The surface this binder covers is a patchwork of loops and helices, where the target's N-terminal stretch lies near its C-terminal helix and offers both nonpolar side chains and backbone groups. The target is a putative aspartyl/asparaginyl beta-hydroxylase from Parachlamydiaceae, and its partner is a 79-residue minibinder. All structures and binding effects here come from prediction rather than measurement.

Target sequence: MLPFKYDEQTPFYPVDNFIDMHDVQVNFPIIQEELLKNKVWLHWGSDAYDQSGHCKFLSGDWTICPLYFGNYSGDGMEISANLTAAQKDELLASLPLRFPASTALFKHFPRINFAGLSRLHPQSELAPHRHNNPHSFIFHLGLIIPEGGLCGLKVGDQVHTWTKAGEAIVFNDNLEHSAWNHSDEERVILYIDFLRPLEMFKRLMY

Starting binder sequence: MKEEIVKRRREIAEKYIKENSDISGDEELTVFQFKKGGDTKSVFVPDNVIDDYPSLIVIDSDDKVLELTMREALDLKKE

Modelled complex:
Amino acid sequence: MLPFKYDEQTPFYPVDNFIDMHDVQVNFPIIQEELLKNKVWLHWGSDAYDQSGHCKFLSGDWTICPLYFGNYSGDGMEISANLTAAQKDELLASLPLRFPASTALFKHFPRINFAGLSRLHPQSELAPHRHNNPHSFIFHLGLIIPEGGLCGLKVGDQVHTWTKAGEAIVFNDNLEHSAWNHSDEERVILYIDFLRPLEMFKRLMY
Amino acid sequence: MKEEIVKRRREIAEKYIKENSDISGDEELTVFQFKKGGDTKSVFVPDNVIDDYPSLIVIDSDDKVLELTMREALDLKKE
């Protein structure tokens, strides 16, 4: 048995180590089709934007579309700062109606805290930054990926270069990470914040 | 569960890991307890486990040791 020891310096983890995220990956066509079929608008930024609507580590433009909020209560849910609390509540209540197949899929996995679309606009970059997130890992799944290897994510000293839709990664966002879209097209990924194995076990044992 | 029982079982779990794993030394084990059919089981969980890796050390009232995956331990509790 190879020892598994959580190394805070390990940038990426195999998606297959997380059966729930593997299942999301293999179901990506359902998610992708729902977006295209329903003509879902992608807008508004994350809580990374300051009170003036400027994101400190962004060059270009970056938008997010929430799809699902799970049972996680805590810091780390990001909803656009340009909506009031009432507008956010109304939007969240509408998500099962707007994205019924995606919502049904995500409800099947109780470890999912948040799922949303992350759109990095043409010629846009997220400079190196990190989060304080001791309870979860981040899953990305490519949905709309420009050709040419012009989109990527660096975590620690390792790089994932996006080549096509359906590719997926899991990474530790407590490590310094950056992202880019050097193409003339939008890049859209599915972003999932999900409980680490120990946190999931704590949640389900009690 | 009494502290002395948990302490004894922790020592059993640590010895098992040392003898049966390449995981070195002083890894801290988080402990959980549950009852099933009058048996109190202790589950010792290393930090940074993954879903499908048999790394949880489950010790029953007879001090028998099982090494289980996270899913197997959750299933055991459900039964």

Each mutant is built on the best design so far, the incumbent, and compared with it. Substitutions are always in the binder, and target residues are marked as such.

Q: What does E67D do in the binder's fourth strand?

A: Computed binding goes down, and the starting design stays. Aspartate keeps the charge on a shorter side chain, but neither design can be placed reliably on the target, so contacts offer no explanation.

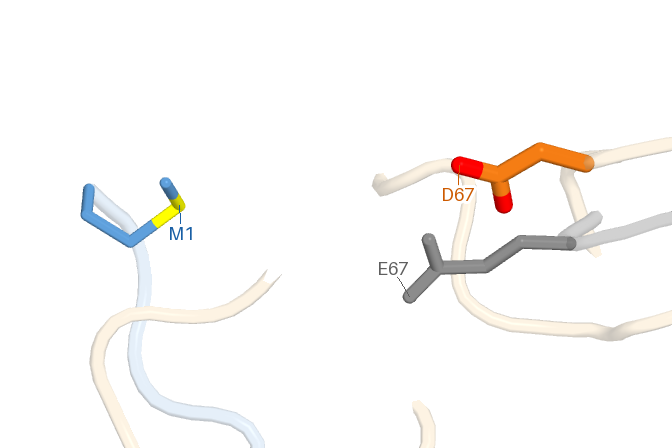
E67D near target Met1, with the old side chain in gray, the new one in orange and the target residue in blue. The close-ups each come from a single predicted structure, whose polar contacts are dashed; the text follows the consensus of the predictions, so the two can differ.

Q: What about D51S, in a loop of the binder?

A: The calculation favors it, and it becomes the incumbent. Where there was no dependable pose, Ser51 now rests against target Asn17 and hydrogen-bonds to its backbone. A small, neutral hydroxyl may fit beside that backbone more easily than a charged carboxylate.

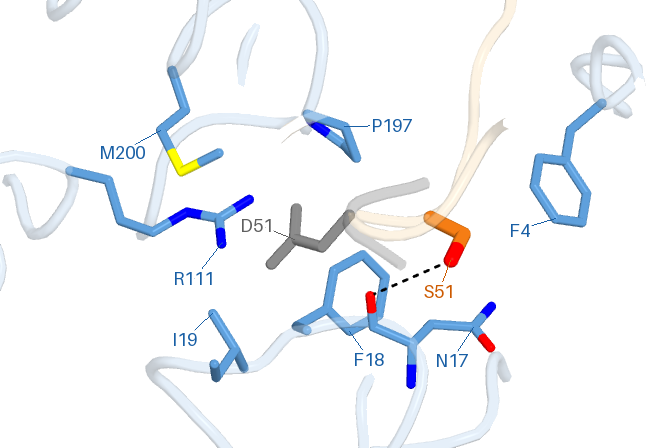
D51S among target residues including Phe4, Asn17 and Phe18.

Q: How does P46S, in the second strand, fare?

A: It is predicted to bind much more weakly and is dropped. Pro46 only grazes target Leu198, yet with serine the pose becomes uncertain. Perhaps proline's rigid ring matters because it shapes the loop that follows.

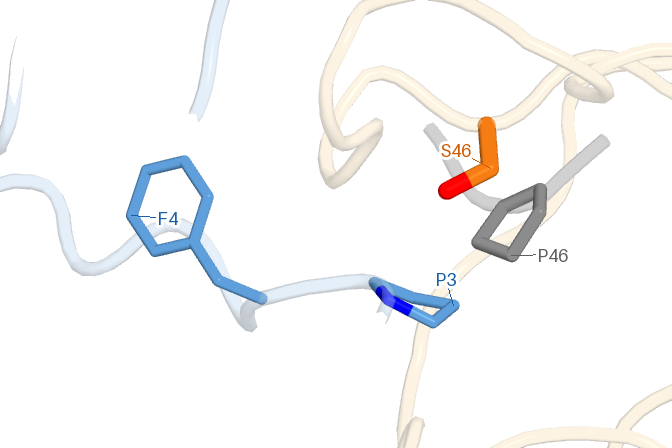
P46S beside target Pro3 and Phe4.

Q: What happens with L74W in the second helix?

A: The substitution is expected to hurt, so leucine stays. Leu74 lies against target Phe201, Leu204 and Met205, whereas the tryptophan mutant has no reliable placement. The indole may be too bulky for this nonpolar patch.

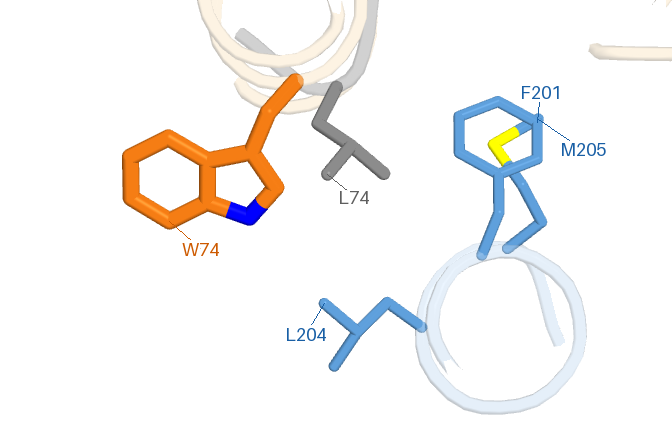
L74W overlaid on the earlier pose, with target Phe201, Leu204 and Met205.

Q: And S55K+R71K, in a loop and the second helix?

A: The pair is strongly disfavored by the calculation and set aside. In the incumbent, Ser55 contacts target Leu2 and Arg71 brushes target Ile19, while the mutant's pose is unresolved. A long, charged lysine may sit poorly beside target Leu2, but either substitution could be responsible.

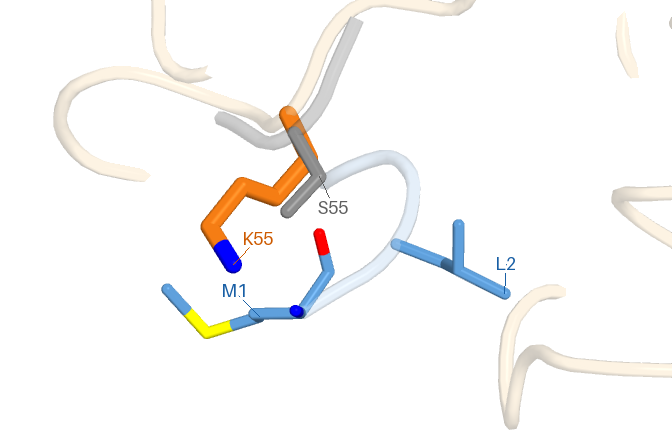
S55K overlaid on the earlier pose, with target Met1 and Leu2.

Q: What comes of P54A+L74A, in the same loop and helix?

A: Computed binding goes up sharply, and both substitutions are carried forward. Pro54 has no consistent partner, while Ala54 lightly touches target Phe4. Ala74 keeps target Leu204 but gives up leucine's contacts with target Phe201 and Met205. Elsewhere, binder Asn48 gains a hydrogen bond to the backbone of target Tyr6. Less bulk or a freer loop may let the binder settle better, though neither alanine can claim the credit alone.

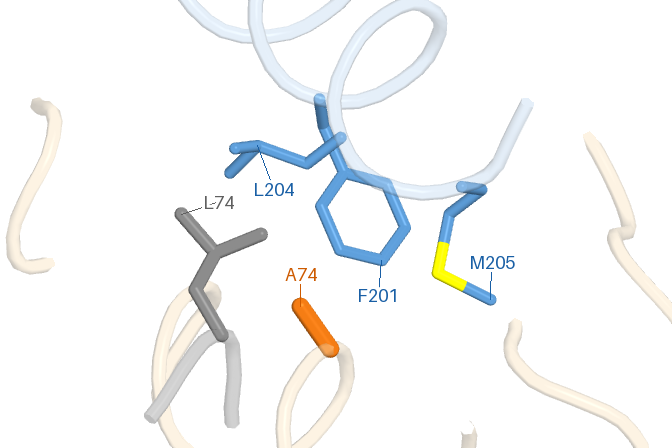
L74A facing target Phe201, Leu204 and Met205.

Q: What is the effect of the loop substitution I50V?

A: Predicted binding is about the same, and the incumbent stands. Like isoleucine, valine meets target Tyr13 and Phe137 and makes a backbone hydrogen bond to target Asn17. It loses target Tyr6, while binder Glu67 picks up target Leu2. This aromatic cluster seems to accept either branched side chain.

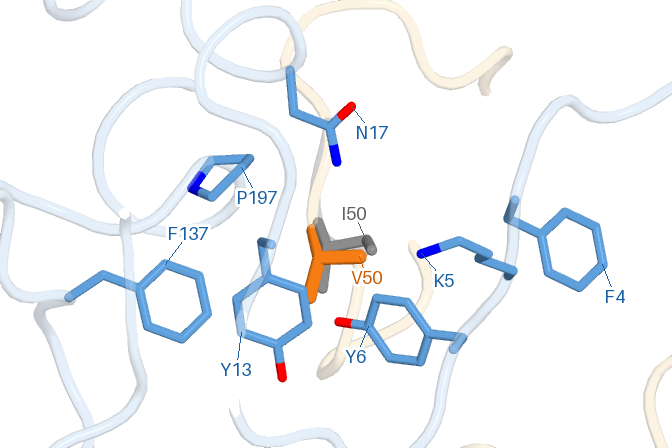
I50V with nearby target residues including Tyr6, Tyr13, Asn17 and Phe137.

Q: Next door in that loop, what does S51V do?

A: The predicted effect is strongly negative, so serine remains. Ser51 nestles against target Phe4 and Asn17, but valine leaves no trustworthy pose. With aspartate also faring worse than serine, the site appears to suit something small, polar and uncharged.

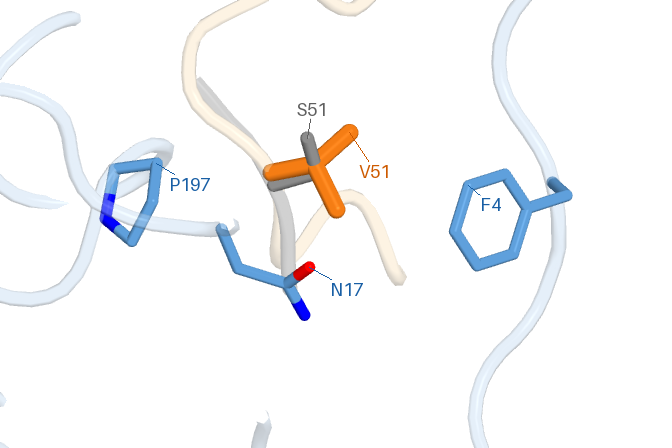
S51V beside target Phe4, Asn17 and Pro197.

Q: What if the second strand and the loop change together, in V43L+I50V?

A: This mutant is predicted to bind more weakly and is not kept. Leu43 touches target Phe201, as valine does. Val50 reaches further target residues, Phe4, Lys5 and Phe18, but loses its hydrogen bond to target Asn17. Binder Asn48 and Lys77 also lose their bonds to the target backbone. Since I50V alone changes little, suspicion falls on Leu43 or the combination.

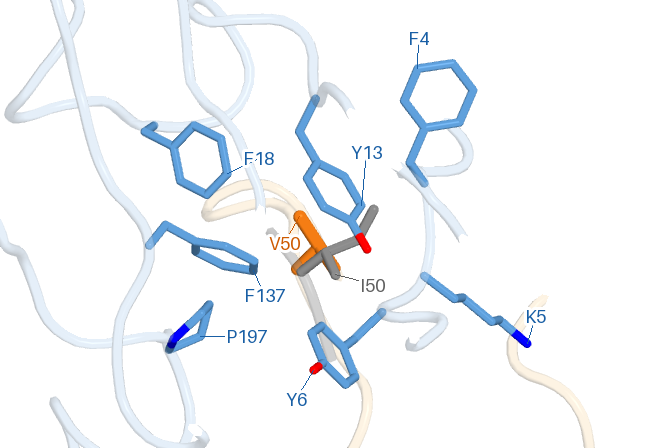
I50V among target residues including Phe4, Tyr6, Tyr13 and Phe18.

Q: How does L56V+A74G, in the third strand and second helix, compare?

A: The calculation sees little difference, so the incumbent holds. Val56 retains leucine's contact with target Phe201, and Gly74 trades target Leu204 for a faint touch on target Met205. Contacts gained elsewhere with target Leu2 and Pro3 may offset those lost with target Pro197 and Leu198.

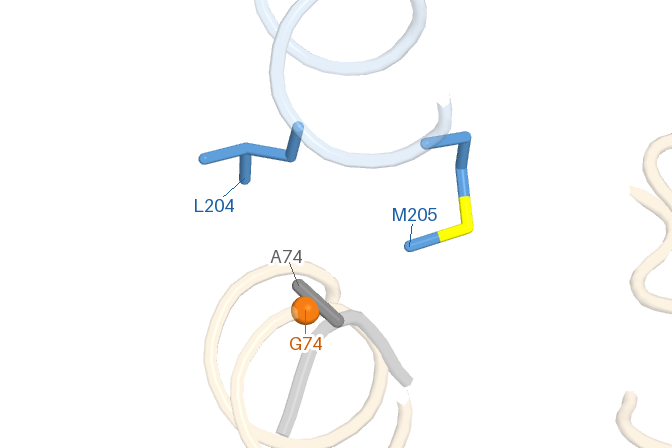
A74G near target Leu204 and Met205.

Q: What follows from I17L+F32Y, in the first helix and first strand?

A: Computed binding goes down, and the pair is discarded. Binder position 17 moves from target Leu2 to target Pro3. Tyr32 keeps the target's Phe201 and Lys202 and gains its Tyr206, but leaves its Leu198 and Met205. Binder Thr30, Val45 and Asp47 also lose target Leu198. The added hydroxyl may disturb this nonpolar seam, although it is not tested alone.

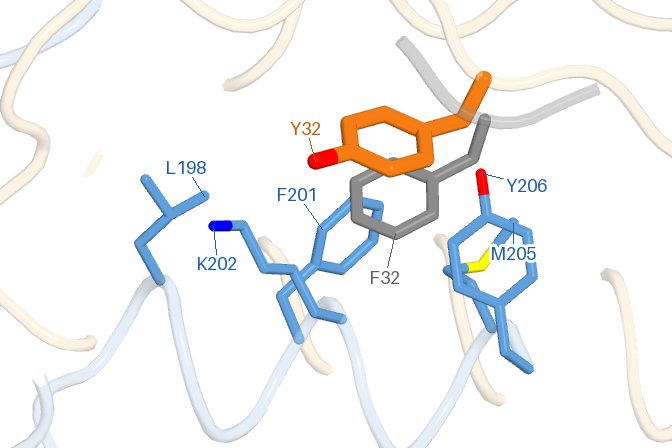
F32Y with target Leu198, Phe201, Lys202, Met205 and Tyr206.

Q: What about N20E+V43L+K78F, spanning both helices and the second strand?

A: It is expected to hurt a great deal, and the incumbent stays. Previously without steady partners, positions 20 and 78 now reach the target, Glu20 skimming its Leu2 and Phe78 meeting its Leu204 and Met205. Leu43 still touches target Phe201. As in the earlier Leu43 mutant, Asn48 loses its bond to target Tyr6 and Val49 leaves target Leu198, hinting that the longer side chain displaces the loop.

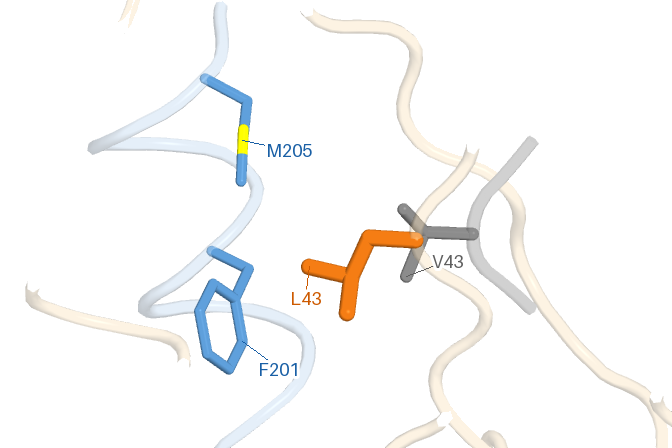
V43L beside target Phe201 and Met205.

Q: How does I17P+E27L+L56F do, in the first helix, a loop and the third strand?

A: The calculation strongly disfavors it, and nothing is retained. Pro17 loses isoleucine's contact with target Leu2, and Leu27 cannot make glutamate's salt bridge to target Lys5. Phe56 remains against target Phe201. The lost charge pair and a proline within a helix are both plausible causes.

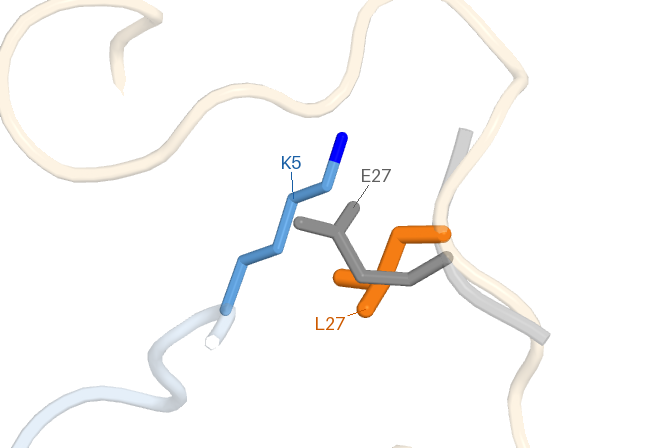
E27L next to target Lys5.

Q: What does Y53V+A73R bring to the loop and second helix?

A: Much weaker binding is predicted, so the incumbent continues. Tyr53 leans on target Asn17 and Ile19, which the shorter valine scarcely reaches. Arg73 keeps alanine's contact with target Phe201 and adds a hydrogen bond to the backbone of target Met205, a residue that binder Phe32 and Phe34 no longer touch. The gains apparently cannot repay the lost packing.

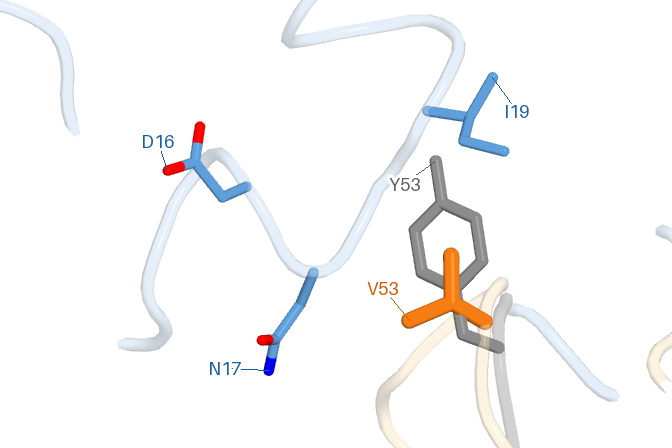
Y53V near target Asp16, Asn17 and Ile19.

Q: And D52Y+L56N+A74M, in the loop, third strand and second helix?

A: Computed binding falls steeply, and the mutant, which has no dependable pose, is rejected. In the incumbent, Asp52 forms a salt bridge with the target's Arg111, touches its Phe18 and hydrogen-bonds to its backbone at Asn17 and Ile19. Tyrosine removes that charge, Asn56 puts a polar group where leucine meets target Phe201, and Met74 adds bulk where alanine meets target Leu204. Any of these could contribute.

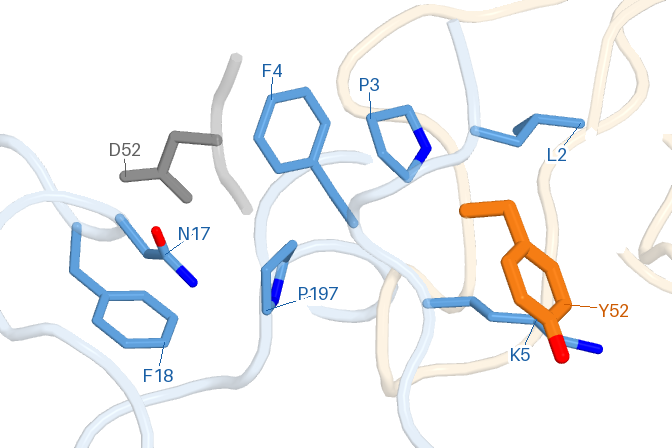
D52Y overlaid on the earlier pose, with target residues including Phe4, Asn17 and Phe18.

Q: What happens with D47N+I50V+K78F, in the loop and second helix?

A: This mutant is predicted to bind more tightly and becomes the incumbent. Asn47 touches target Leu198 as aspartate does, but without a charge beside that nonpolar residue. Val50 keeps isoleucine's contacts and adds target Phe4, while position 78 has no steady partner before or after. Binder Gln33 gains a backbone hydrogen bond to target Tyr206, and Phe34 shifts onto that tyrosine from target Met205. I50V alone is neutral, so the gain probably involves the other substitutions or the combination.

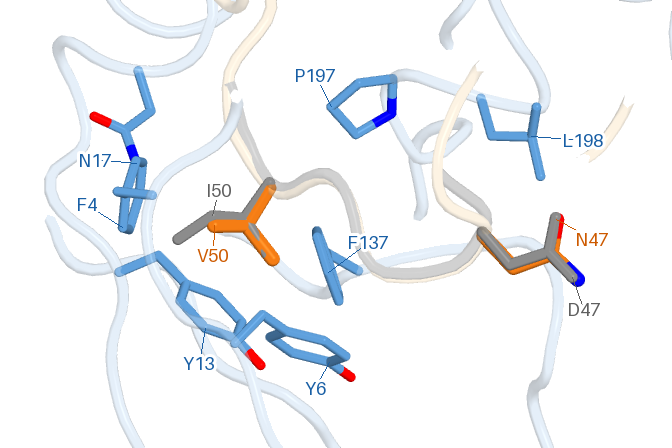
I50V and D47N with target residues including Phe4, Tyr13, Phe137 and Leu198.

Q: How does F32Y+N47Y+L56M fare, in the first strand, loop and third strand?

A: The predicted effect is large and negative, leaving the incumbent in place. The binder shifts on the target: Tyr32 loses target Phe201 and Tyr206, and Tyr47 leaves target Leu198 for target Lys5 and Tyr6. Met56 still meets target Phe201. Both mutants containing Tyr32 do poorly, which suggests, without proving, a preference for phenylalanine.

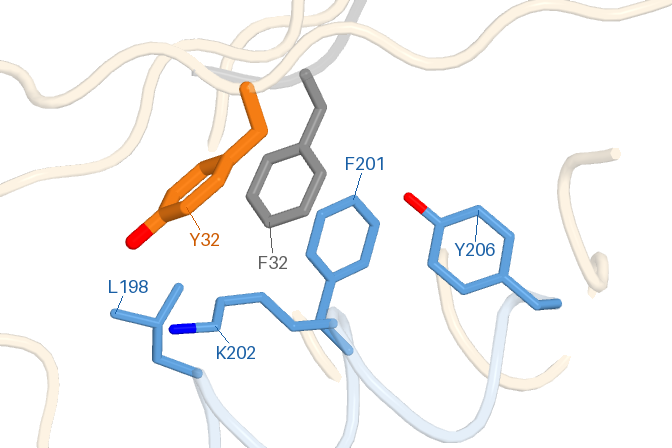
F32Y with target Leu198, Phe201, Lys202 and Tyr206.

Q: What does K77H do in the second helix?

A: It is strongly disfavored by the calculation, and lysine stays. Lys77 hydrogen-bonds to the backbone of target Met205, whereas histidine merely rests against that residue. The bond from Gln33 to target Tyr206 also disappears. Lysine's reach and flexible amine probably help secure the target's C-terminal end.

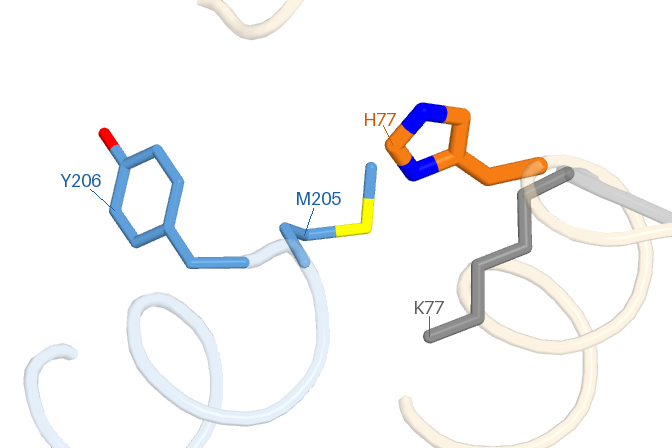
K77H beside target Met205 and Tyr206.

The best design overall carries D47N+I50V+D51S+P54A+L74A+K78F. It is predicted to bind far more tightly than the start, with a confidently modelled interface.

Final binder sequence: MKEEIVKRRREIAEKYIKENSDISGDEELTVFQFKKGGDTKSVFVPNNVVSDYASLIVIDSDDKVLELTMREAADLKFE

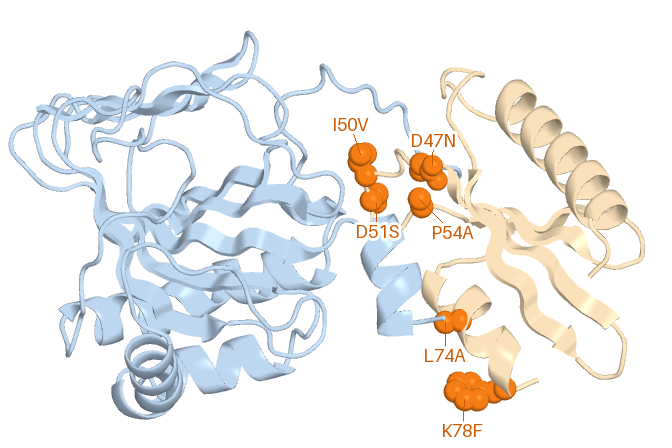
The final complex, with the target in pale blue, the binder in pale orange and side chains that differ from the start as orange spheres.

What, then, does this target want? The predictions favor a binder loop that fits closely around target Asn17. It has valine or isoleucine at 50 for the aromatic cluster, a small serine at 51, aspartate at 52 for target Arg111, and tyrosine at 53. Pro46 appears to support this loop, while Asn48 and Ser55 hydrogen-bond to the target backbone.

Against the target's C-terminal helix and tail, the predictions favor a nonpolar face built from binder Phe32, Phe34, Val45, Val49, Leu56 and Met70, with a small residue at 74 and lysine at 77 to reach the backbone of target Met205.

They disfavor serine at 46, aspartate or valine at 51, tryptophan at 74 and histidine at 77. On the less direct evidence of combined substitutions, they also argue against leucine at 43, tyrosine at 32, lysine at 55, shrinking Tyr53, and removing the acids at 27 and 52.